A phenylalanine on a surface loop, near a proline and a second phenylalanine, gives this site an oily patch among many charged side chains. The target is a DUF6593 domain-containing protein from Serendipita vermifera MAFF 305830, and the binder is an 81-residue minibinder with an acidic loop and two helices. All structures and outcomes here come from computation, with no affinities measured.

Target: MSSIRLYFSNGSLCNTTISCDSLGIHYTVSKKSFTSPTVLTRWDSETNTNVFVGEFDRRPFKTHRIRIGEDGEWQVLTEFLHKGHGGALSKARSFEANNGIQYRWKMRNLTFVLTSAAEGDQEALIVYHQNAFSKEPSYLEVLNSSVISGLNNILLTFLIMEKKRRED

Starting binder: ELNLDADDDDFDDDDDDEDPDARFRRLYRRFLRWADVDFRDGIRAMRRNGSSDAEIRRFVREFRREFERELRELIRLFRDR

In silico complex, binder last:
């Protein structure tokens, strides 16, 4: 079975789209200005509206914050996208997705890979493929379709992880 | 094989033992890297998407204006102490 691919329309993480046309998946990433939060929305074809997914604010001299869902309150980013006890020496972060499942982003072979956060689970569920200097688009390769139900928070956290990587 | 992802994470926002000048320099460097990443990604994306020179110049002007505003705010916070 071939994998599902979520394509970025360009190399920006501030003004781009993330989509898979065959599955009707369409997300938009926008940032109004240099100091504004980065906002993630999803196109909902059943209501013909853009649905707010979440936003984050990572200004370097402020506590980083995230807001999830239209009615969600701002919360401290590290409380949502957190290090585990053994993760103090790594860039790995865990979070609960909108489907109730705990996932983890970790660096493997110079790119981010999503796994389940369950103990001992190392199966790659998503792999990021960056094409920074080619005509080919960057994409997230979905290796397990179970993650589709959690894509809102998975994509929101990916943007944070990859922006941090690019700043390092 | 070594995990070379030593914690350089900027999610923690306070270090009570840090000298104020050292804290300013650290935050200033992070501000510069943060701005540089956004600027370069924006320009690269606009070029790949075929944005006109006029559109790119407008982006540069707006980015510079915001950058200068934030830099002045950072400097003000540390001069008042």

Each round edits the running best, initially the starting binder, and is compared with it.

## Round 1: Ala35

Problem: What does A35M do in the binder's first helix?

Solution: It brings a large predicted loss. Ala35 rests against the target's Phe34, while methionine yields no reliable bound model. The space probably suits only a small side chain.

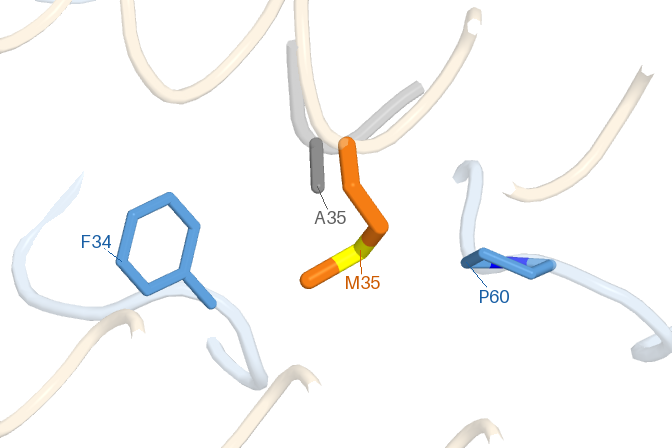
A35M beside target Phe34 and Pro60, with the old side chain gray, the new one orange and target residues blue. These views use one predicted model apiece and draw its polar contacts as dashes; the text follows the consensus of the predictions, so the two can differ.

## Round 2: Asp9

Problem: How does D9E fare in the binder's loop?

Solution: Predicted binding is about the same. Asp9 forms a salt bridge with target Arg93, whereas the longer glutamate meets target Lys164 in a shifted pose. That bridge seems dispensable here.

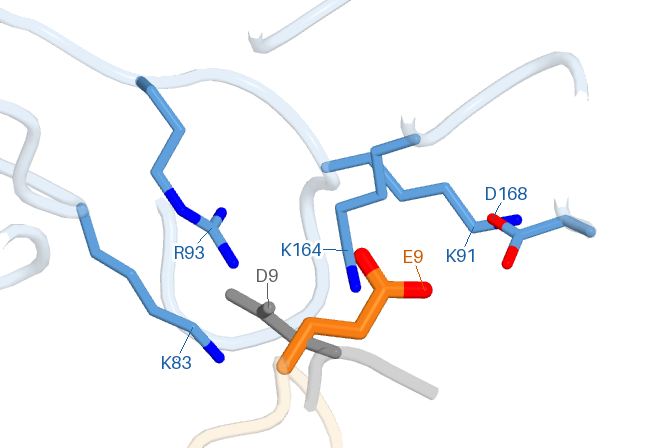
D9E with target Lys91, Arg93 and Lys164.

## Round 3: Phe63

Problem: What follows from F63Y in the second helix?

Solution: The variant is expected to be a weaker binder. Phe63 touches the target's Phe34, and with tyrosine the complex cannot be placed confidently. The added hydroxyl may be unwelcome in this nonpolar spot.

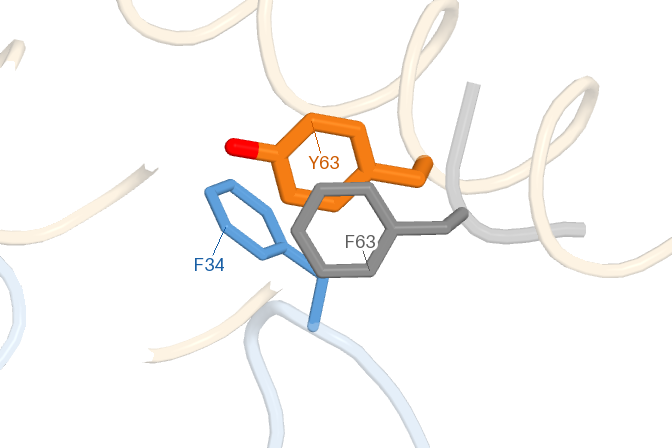
F63Y next to target Phe34.

## Round 4: Asp5

Problem: Does the loop edit D5E matter?

Solution: Predicted binding hardly moves. Asp5 lies against target Ser90 and Lys91, while glutamate only grazes Lys91, suggesting these contacts contribute little.

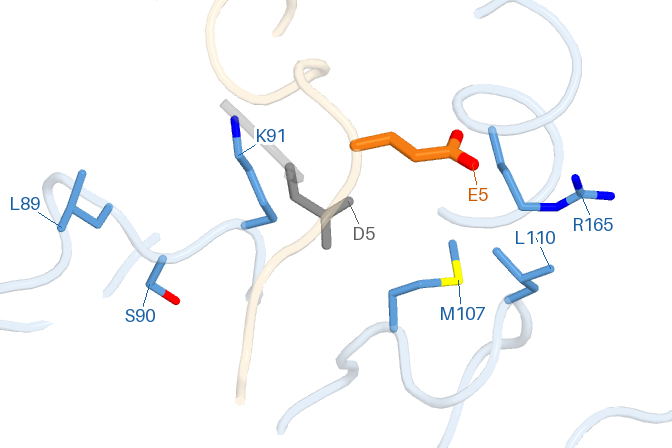
D5E near target Ser90 and Lys91.

## Round 5: Glu66

Problem: What happens when E66K reverses a charge on the second helix?

Solution: It is predicted to diminish binding. Glu66 touches target Phe34 and hydrogen-bonds to target Thr35; lysine leaves the binding mode uncertain. Its amine cannot accept a hydrogen bond and may be repelled by this lysine- and arginine-rich site.

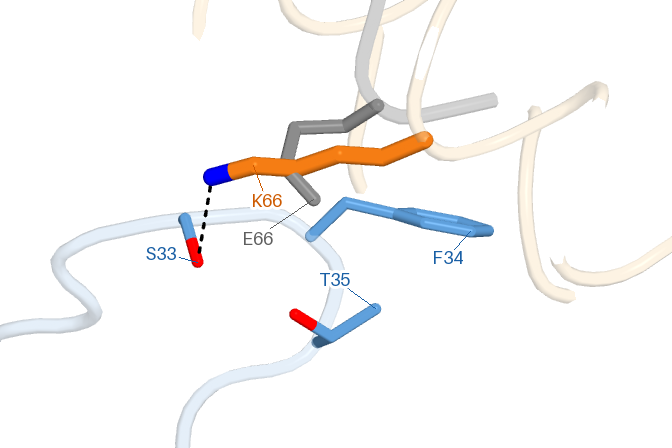
E66K with target Ser33, Phe34 and Thr35.

## Round 6: Arg30

Problem: How does the first helix respond to R30Q?

Solution: There is no clear predicted change. Arg30 hydrogen-bonds to the backbone of target Pro60, which glutamine merely brushes. Contacts gained elsewhere, including a salt bridge from binder Asp38 to target Lys31, may compensate.

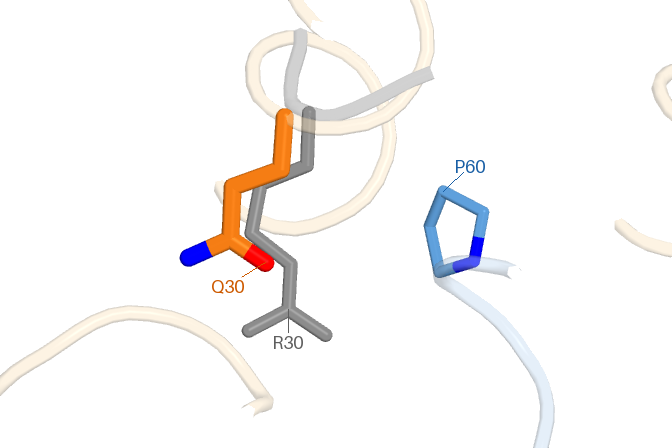
R30Q beside target Pro60.

## Round 7: Arg48

Problem: What does R48L do farther along that helix?

Solution: Predicted binding stays level. Arginine's hydrogen bond to the backbone of target Ser134 gives way to a leucine contact with target Asn10 as the pose shifts, apparently an even trade.

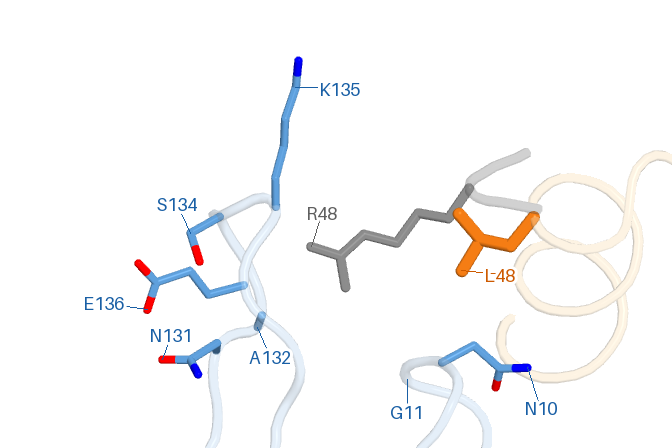
R48L with target Asn10, Gly11 and Ser134.

## Round 8: Asp13

Problem: What comes of removing a loop charge with D13S?

Solution: The predicted effect is negligible. Neither side chain keeps a lasting contact with the target. The starting binder is still the running best.

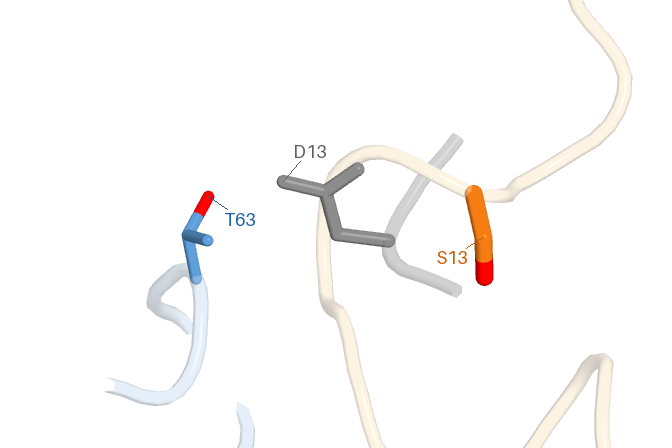
D13S near target Thr63.

## Round 9: Arg48 again

Problem: How does R48F compare?

Solution: It is predicted to boost binding, and becomes the running best. Phe48 gives up the bond to target Ser134 and settles against target Asn10. The pose shifts, bringing binder Arg44 to target Gly11 and binder Asp38 to target Lys31. Leucine also reached Asn10 without a gain, so the broad, flat ring may fit this loop more closely.

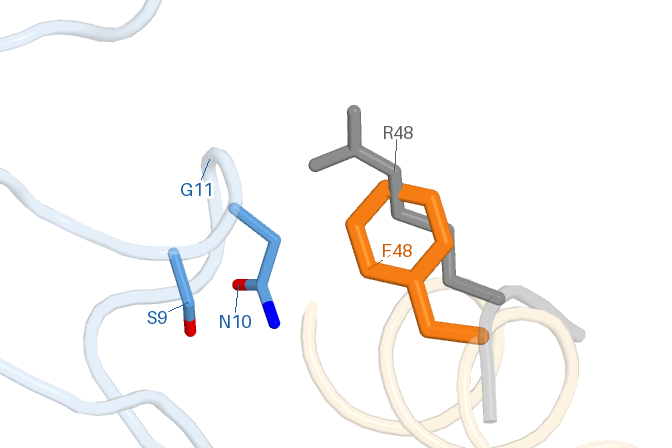
R48F with target Ser9, Asn10 and Gly11, the old binder laid onto the new pose.

## Round 10: Phe31

Problem: What does F31L do in the first helix?

Solution: Predicted binding is stronger, so Leu31 joins Phe48 in the running best. The binder's Phe31 touched target Pro60 and Phe61; leucine touches target Pro60 and Phe34. The smaller side chain may nestle better between them, though the shifted pose also adds a salt bridge from binder Asp7 to target Lys164.

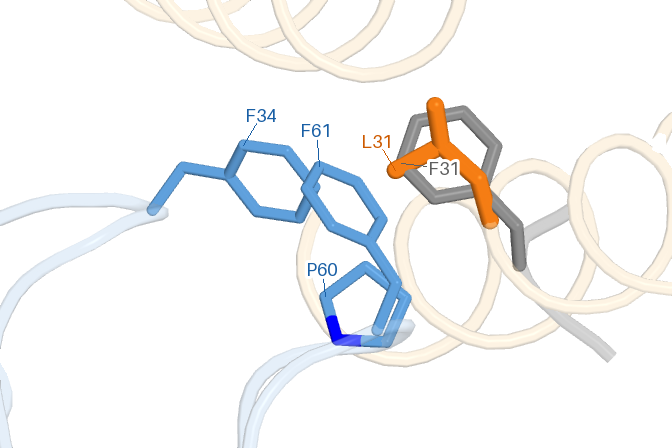
F31L among target Phe34, Pro60 and Phe61.

## Round 11: Leu2 and Trp34

Problem: How does L2Y+W34A fare, changing both the loop and the first helix?

Solution: The pair is a predicted gain, and both edits are carried forward. Leu2 had no stable partner, but Tyr2 lies against target Phe61 and Lys62. The binder's Trp34 touched target Arg59, Pro60 and Glu167, while alanine keeps only Pro60. As the pose shifts, binder Phe11 reaches target Arg93. The new ring, the reduced bulk or both could be responsible.

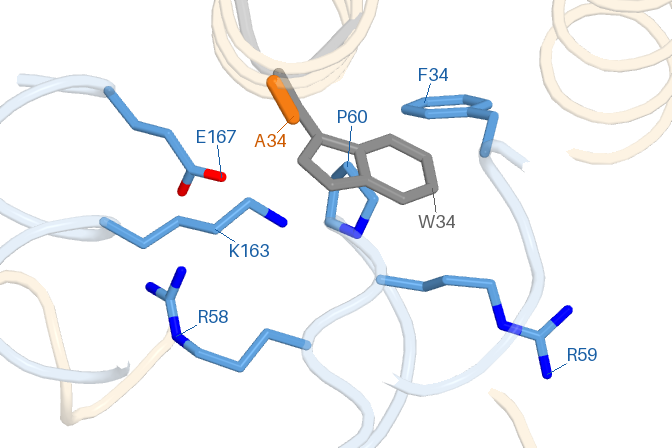
W34A with target Phe34, Arg59, Pro60 and Glu167.

## Round 12: Phe48

Problem: What is the effect of F48V?

Solution: The design is predicted to bind worse. Phe48 now covers target Ser9 and Asn10, and valine appears too short to hold either. Binder Asp41 also loses hydrogen bonds to target Ser12 and Cys14, hinting that the ring steadies this stretch.

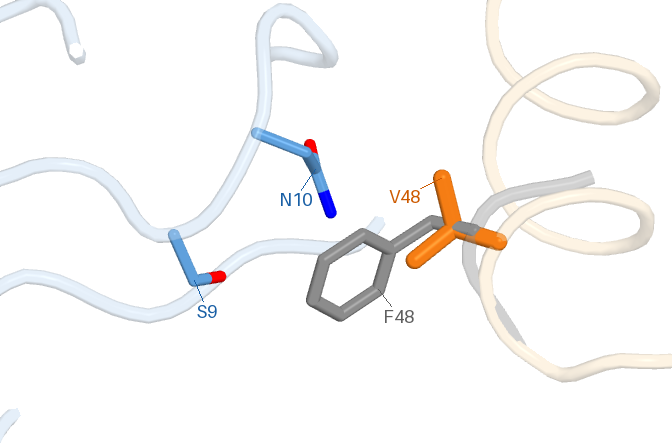
F48V beside target Ser9 and Asn10.

## Round 13: Ala34

Problem: What happens with A34L?

Solution: Predicted binding is much weaker. Alanine touches only target Pro60, while leucine also reaches target Phe34 and Glu167 and moves the pose. The contacts alone do not explain the drop. Earlier designs accommodated tryptophan, so leucine's branched shape in this arrangement may matter more than its size.

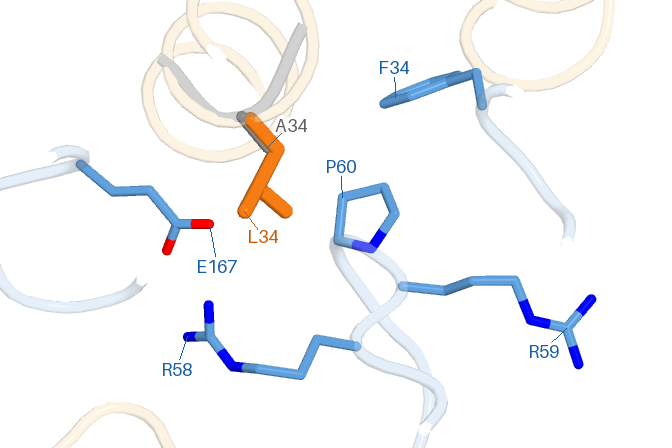
A34L with target Phe34, Pro60 and Glu167.

## Round 14: Asp41

Problem: How does D41Q play out in the first helix?

Solution: This variant is expected to be a weaker binder. Asp41 hydrogen-bonds to target Ser12 and the backbone of target Leu13 and Cys14. Glutamine keeps the Leu13 bond and finds target Arg166, but loses the other bonds as the pose shifts. A short carboxylate probably matches this loop better.

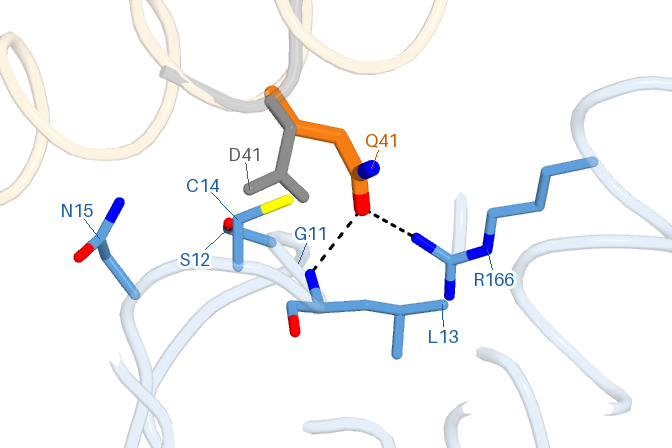
D41Q with target Ser12, Leu13, Cys14 and Arg166.

## Round 15: Leu27 and Glu70

Problem: What does L27V+E70N do, with an edit in each helix?

Solution: The result is a predicted loss. Leu27 leans on target Phe61, which valine scarcely reaches. Asn70 keeps glutamate's contacts with target Phe34 and Phe61, but loses target Thr35 and the salt bridge to target Arg59. Either shortening could be the cause.

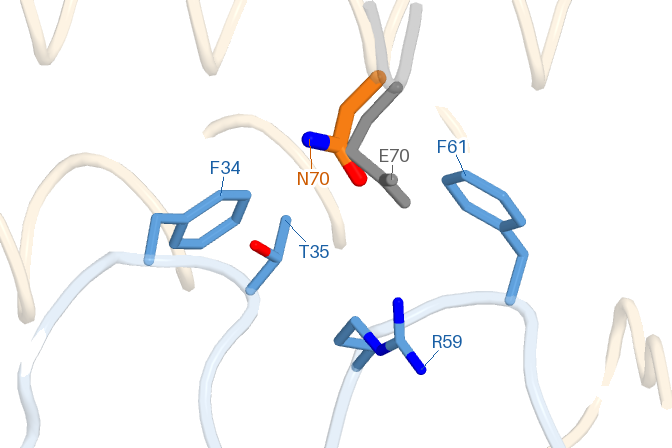
E70N with target Phe34, Thr35, Arg59 and Phe61.

## What the target wants

The overall best is the round 11 design, L2Y+F31L+W34A+R48F. It is predicted to bind far better than the start, with a confidently modelled interface.

Final binder: EYNLDADDDDFDDDDDDEDPDARFRRLYRRLLRAADVDFRDGIRAMRFNGSSDAEIRRFVREFRREFERELRELIRLFRDR

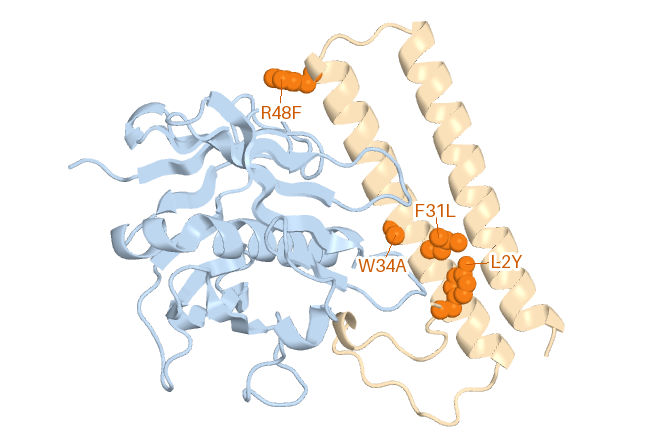
The final complex, with the target pale blue, the binder pale orange and side chains that differ from the start as orange spheres.

The predictions favor a close-fitting nonpolar pocket for the target's Phe34 and Pro60, formed by binder Leu31, Ala34, Ala35 and Phe63. Binder Tyr2, Leu27, Leu74 and Leu77 surround target Phe61, though none was tested alone. At binder position 48, an aromatic ring against target Ser9 and Asn10 does best.

Around that core, the models favor acidic side chains: binder Asp41 for the target's Ser12 to Cys14 loop, binder Glu66 for target Ser33 and Thr35, and, less certainly, binder Glu70 for target Arg59. Binder positions 5, 9, 13 and 30 tolerated the edits tried in the starting design.

The predictions argue most strongly against methionine at binder position 35 and leucine at 34. They also disfavor tyrosine at 63, lysine at 66, glutamine at 41, valine at 48, and shortening 27 and 70 together.